Scientist: The target is a bacterial PilT-like protein: MNLLLDTHVFLWLRLTPDKISPKILDAYYDINNEVFLSMASIWEIQIKFQLGKLELSLPLNQLIQEQRINNGLLILPIETDHIYALNELPRHHNDPFDRMILAQAKLENLHLVSADTVFSHYDVDLIW

The starting minibinder is: NEESGGESEEEREKREWLMDVYRKQLAMMKKFLKQEGVSEEEAAAAREAMAEITAKLEELEAQQ

Backbone model:
């Protein structure tokens, strides 16, 4: 499966994995799955850190490199087609980072991993 | 559970789960090293991480 993590799931996997079900942990560690994190999530984490709304145990670049190397995390860049795909999203949700992640999941045919039930209102493959 | 004298079923299950995670991470790091475009710096970091995970796995295996 090709998985796209939302921002909270990524943070929980690294910081508080006990909040994640065994099903999701097994999918994350499955070598046959490709697991992506959007650059939108990285940008959101950086903003929240600088605003004092998020604490990190390591510099963000080291956290990302650790996950790339140890767990095979792939970074999904934002392309212009992802931005244009926002035009086709209904307005159930206002968070610009979540809307970008959703647009990327739809356009790239990724399974979105998220606990947020608002995503169930969209035509996306949601896993939780 | 007269044989072990101190380890709960929950503690044993957590250790076994963590050992499985470490084995999967080692496999992922080996796959990372086989990819094209891996820099020498990234390869060195991966080999260091593999050594650390191998040592942790051996420590847990010694507790069985």

Where do they meet?

Colleague: The site is mostly helical, with target Leu25, Tyr29 and loop residue Ile31 on one stretch and Arg68 to Asn71 on another. The binder's first helix makes most of the contacts, and its second adds a salt bridge. All structures and binding changes here are computational predictions, unconfirmed by measurement.

Scientist: What does K31R do in the first helix?

Colleague: Binder Lys31 only grazes target Ile31. With arginine, the variant is expected to be a stronger binder and becomes the running best. Arg31 rests against Ile31 and hydrogen-bonds to its backbone, probably because the guanidinium group offers more reach and more donors.

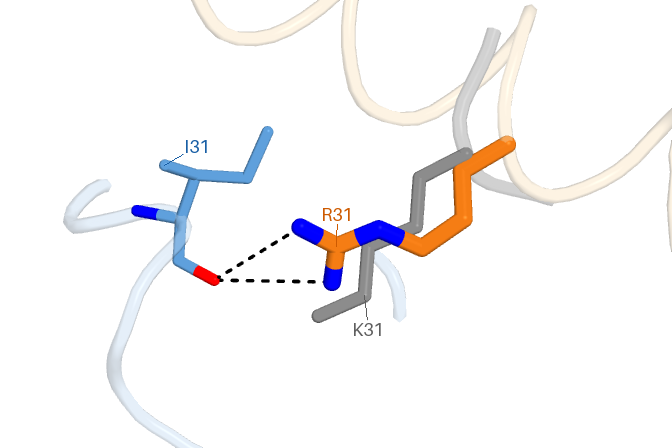
K31R beside target Ile31, with the old side chain gray, the new one orange and target residues blue. The close-ups each come from a single predicted structure, whose polar contacts are dashed; the text goes by what most predictions agree on, which may be fewer bonds.

Scientist: And E42Y, in the second helix?

Colleague: Binder Glu42 forms the salt bridge with target Arg68. This variant is expected to be a far weaker binder. It has no reliable modelled placement, but losing the charge pairing is a plausible cause.

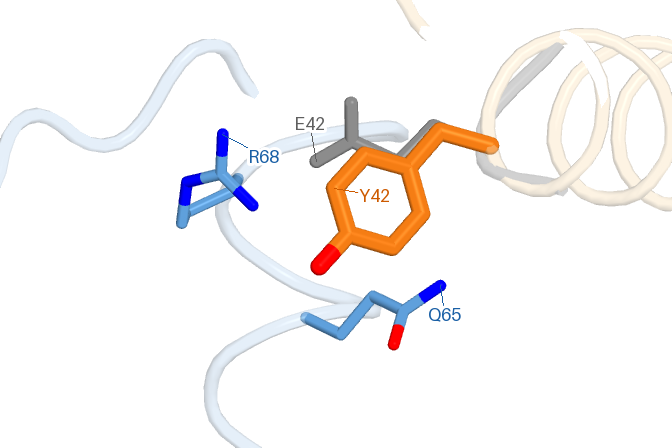
E42Y overlaid on the earlier pose, with target Gln65 and Arg68.

Scientist: What about R31Y, replacing the arginine that bonds to target Ile31?

Colleague: A much weaker binder is expected, so Arg31 stays. The new contacts are uncertain, though a rigid ring may fit beside this loop less easily than flexible lysine or arginine.

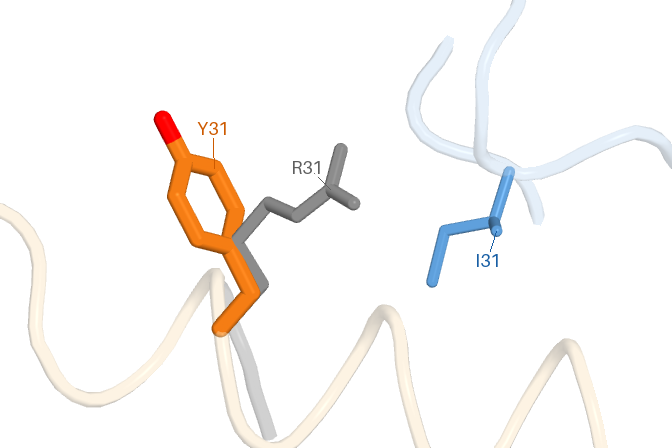
R31Y overlaid on the earlier pose, with target Ile31.

Scientist: How does A46S fare?

Colleague: Ala46, on the binder's second helix, just brushes target Ile69. Serine is expected to give a weaker binder. The contact stays marginal, so the cost may come from putting a hydroxyl beside a hydrophobic side chain.

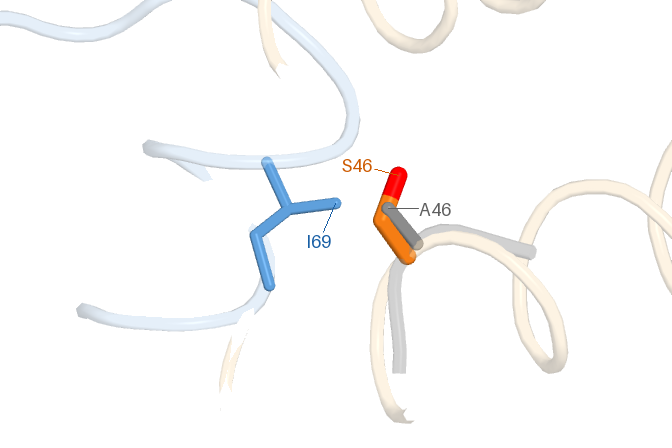
A46S beside target Ile69.

Scientist: What happens with M28K?

Colleague: Met28, on the binder's first helix, lies against target Tyr29, Ile31 and Asn71. The variant is expected to bind about equally well, and methionine stays. Lysine touches target Ile31 and Asn71 and hydrogen-bonds to the target backbone at Tyr28, Tyr29 and Asn71. Those bonds may only repay the cost of partly burying a charge.

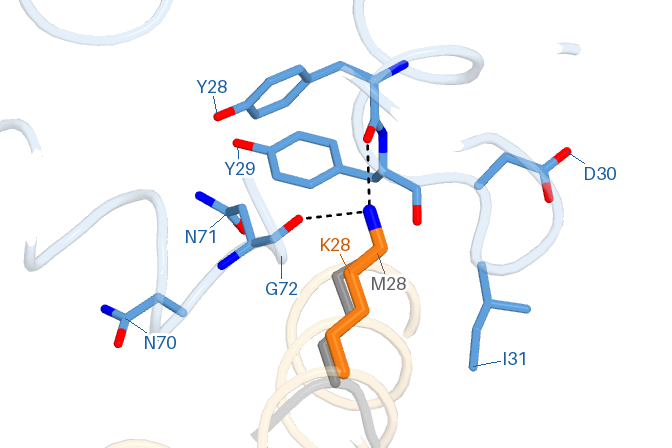
M28K among target Tyr28, Tyr29, Ile31 and Asn71.

Scientist: And K24T, a helical turn away?

Colleague: Binder Lys24 leans on target Tyr29. Predicted binding is essentially unchanged, so the mutation is not kept. Threonine touches target Ile31 instead, apparently trading one modest contact for another.

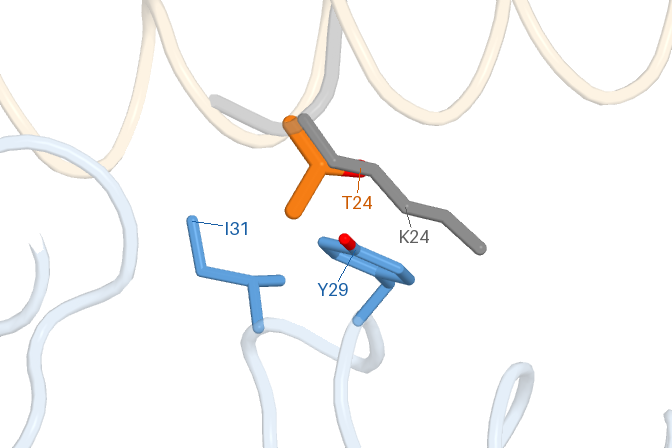
K24T with target Tyr29 and Ile31.

Scientist: What if M28R replaces the methionine against target Tyr29, Ile31 and Asn71?

Colleague: That is expected to be a weaker binder. Arginine keeps contact with Ile31 and Asn71 and hydrogen-bonds to the target backbone at Asp30, Asn33 and Asn71. Its charged group may be harder to accommodate than lysine's smaller one, despite those bonds.

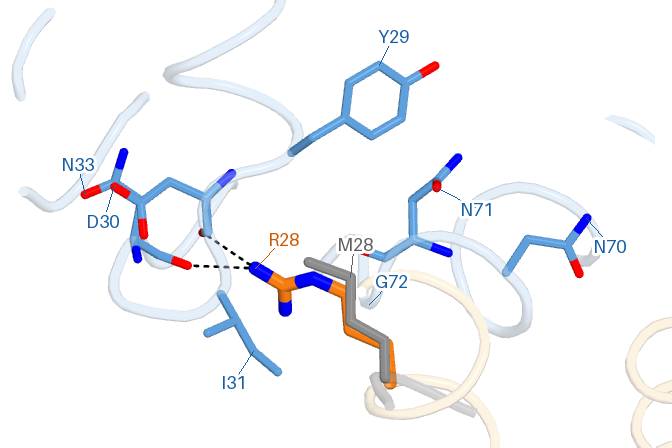
M28R among target Asp30, Ile31, Asn33 and Asn71.

Scientist: What does A49L do?

Colleague: Ala49, on the binder's second helix, scarcely reaches target Asn70. Leucine is expected to make a far weaker binder, with no dependable bound arrangement. There may be too little room for the larger side chain.

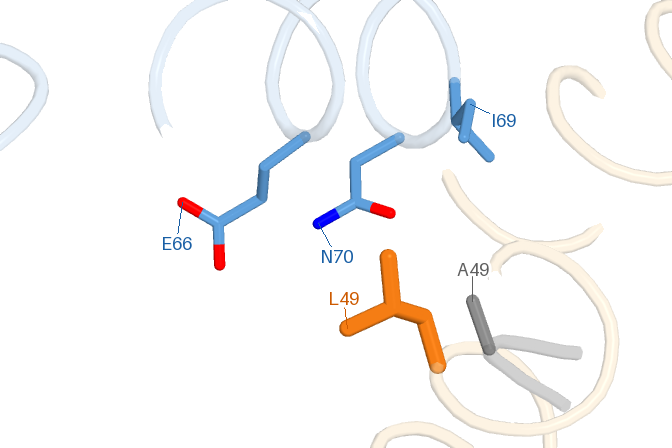
A49L near target Glu66, Ile69 and Asn70.

Scientist: How about M28I, again changing the methionine that meets target Tyr29, Ile31 and Asn71?

Colleague: The prediction is a much weaker binder. Isoleucine retains Ile31 and Asn71 but loses Tyr29. Contacts alone don't explain so large a drop; branching next to the backbone may suit this helix and site poorly.

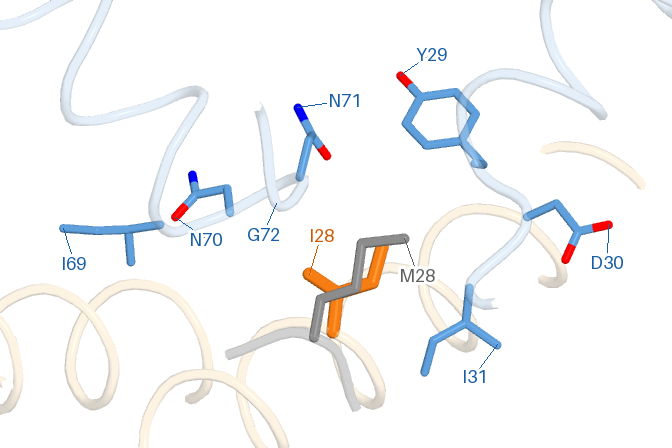
M28I among target Tyr29, Ile31 and Asn71.

Scientist: And Q25M?

Colleague: Gln25, in the binder's first helix, hydrogen-bonds to target Asn71. This variant is expected to be a far weaker binder, and how it would sit is unclear. Methionine is similar in size but lacks the amide, which suggests the hydrogen bond matters.

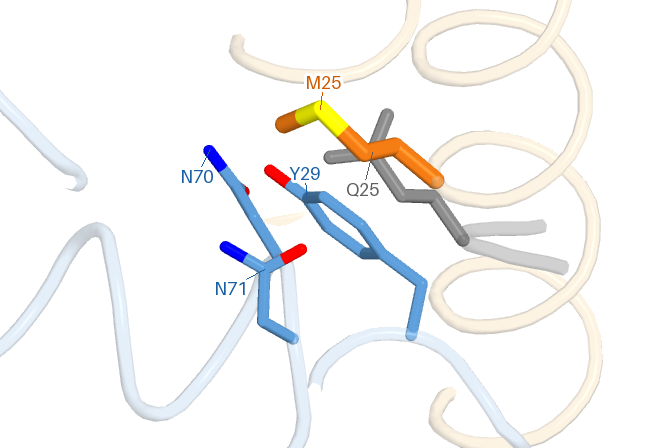
Q25M with target Tyr29, Asn70 and Asn71.

Scientist: What comes of V21D?

Colleague: Val21, in the same binder helix, sits against target Tyr29. Aspartate is expected to yield a much weaker binder. No trustworthy complex emerges, perhaps because a carboxylate is costly to strip of water beside an aromatic ring.

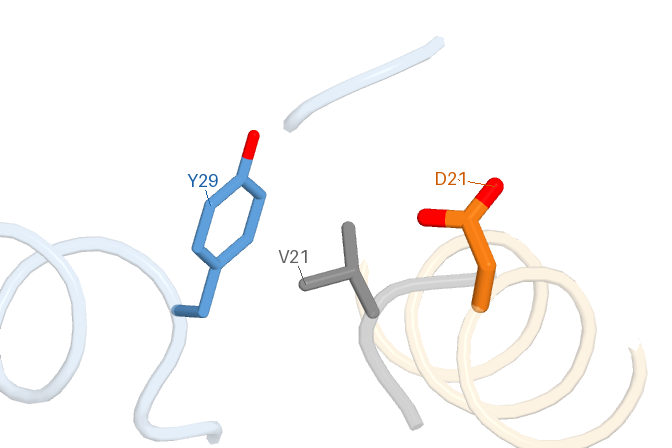
V21D beside target Tyr29.

Scientist: What about M28Q, at the methionine touching target Tyr29, Ile31 and Asn71?

Colleague: This is expected to be a stronger binder, so M28Q joins K31R in the running best. Glutamine touches Ile31 and Asn71, just as isoleucine does, so the contacts don't explain the difference. A flexible, neutral side chain with a polar tip may suit the exposed target backbone here.

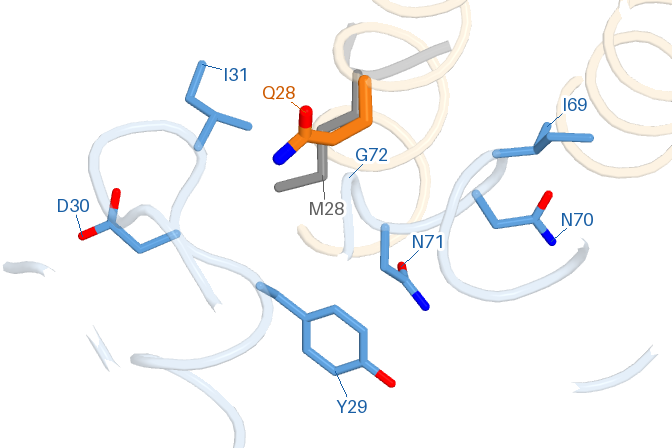
M28Q among target Tyr29, Ile31 and Asn71.

Scientist: On that background, what does Q25R do?

Colleague: Binder Gln25 now lies against target Asn70 as well as bonding to Asn71. With arginine, a far weaker binder is expected, and its placement is unresolved. Taken with the methionine variant, this suggests the position needs glutamine's compact amide.

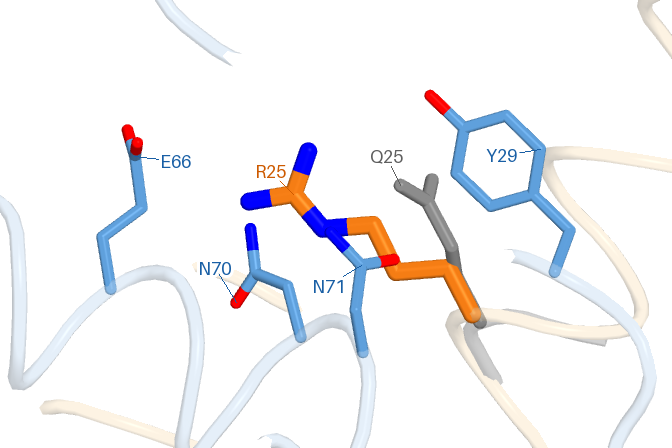
Q25R overlaid on the earlier pose, with target Asn70 and Asn71.

Scientist: And F32D?

Colleague: Phe32, late in the binder's first helix, covers target Ile69. The variant is expected to be a much weaker binder and cannot be placed with confidence. Aspartate presumably removes hydrophobic cover and leaves a charge beside a nonpolar surface.

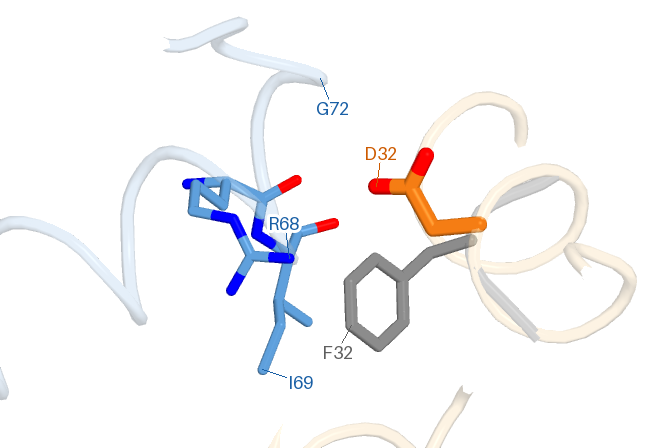
F32D overlaid on the earlier pose, with target Arg68, Ile69 and Gly72.

Scientist: How does M29A fare?

Colleague: Met29, in the binder's first helix, rests on target Ile69 and Asn70. Alanine is expected to make a stronger binder and enters the running best. Its backbone hydrogen-bonds to that of Ile69, while binder Gln28 gains contact with target Asn70 and binder Ala46 settles against Ile69. Removing bulk probably lets the surfaces draw closer.

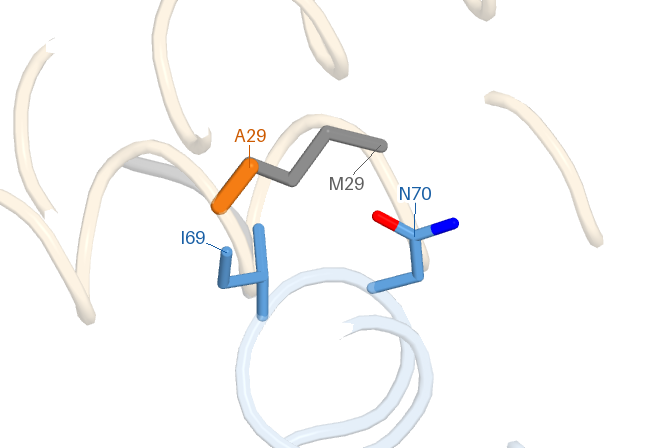
M29A with target Ile69 and Asn70.

Scientist: What does F32D do with Ala29 in place?

Colleague: Binder Phe32 now contacts both target Arg68 and Ile69. Again a far weaker binder is expected, without a credible bound structure. Any attraction between aspartate and Arg68 seems unable to replace the ring's packing.

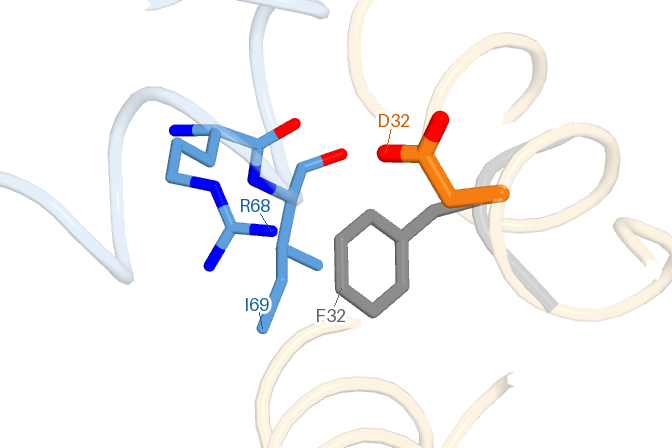
F32D overlaid on the earlier pose, with target Arg68 and Ile69.

Scientist: And K24S?

Colleague: Binder Lys24 now spans target Tyr29 and Ile31. Serine is expected to give a weaker binder, so lysine stays. Ser24 hydrogen-bonds to the backbone of Tyr29, but the packing goes, and binder Arg31 loses its bond to target Ile31. Threonine's extra methyl may preserve packing that serine cannot, although that variant has a different background.

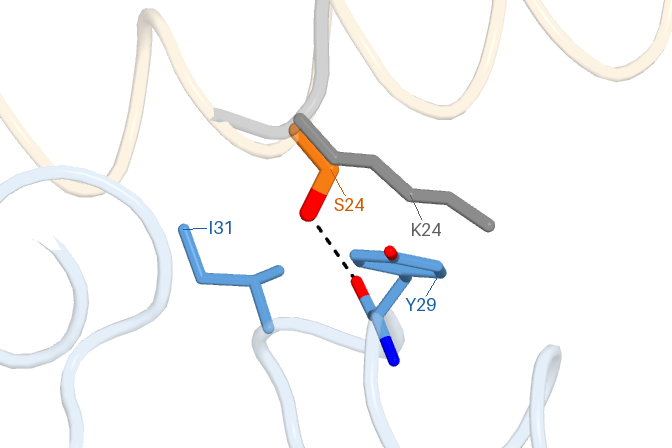
K24S with target Tyr29 and Ile31.

Scientist: Which design is best overall?

Colleague: The one carrying K31R, M28Q and M29A, which is expected to be a far stronger binder than the start and has a confidently modelled interface: NEESGGESEEEREKREWLMDVYRKQLAQAKRFLKQEGVSEEEAAAAREAMAEITAKLEELEAQQ

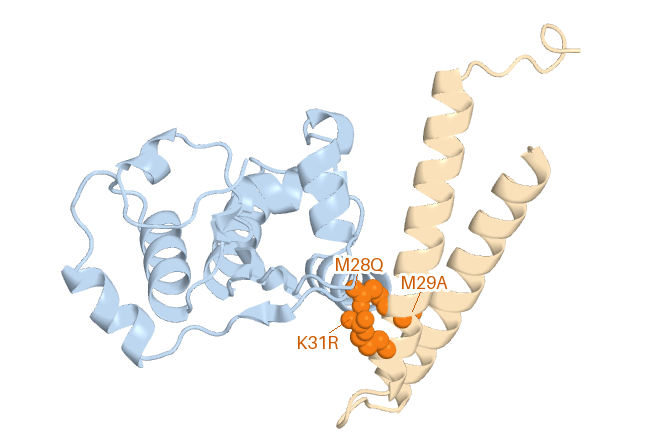
The final complex, with the target pale blue, the binder pale orange and the side chains from K31R, M28Q and M29A as orange spheres.

Scientist: So what does this target want from a binder?

Colleague: The predictions favor hydrophobic packing from binder Val21 on target Tyr29, and from binder Phe32 on target Arg68 and Ile69. Binder Trp17 also touches target Leu25 and Tyr29 and hydrogen-bonds to Asp26, though no variant tests it. Binder position 24 seems to need enough carbon to pack, as lysine or threonine provides.

The favored polar pairs are binder Gln25 with target Asn71, binder Gln28 and Arg31 with the target backbone at Asn71 and Ile31 respectively, and binder Glu42 with target Arg68. Facing target Ile69 and Asn70, alanine is preferred at binder positions 29, 46 and 49.

On the binder, the predictions argue against aspartate at 21 or 32, tyrosine at 31 or 42, serine at 24 or 46, isoleucine or arginine at 28, methionine or arginine at 25, and bulk at 29 or 49.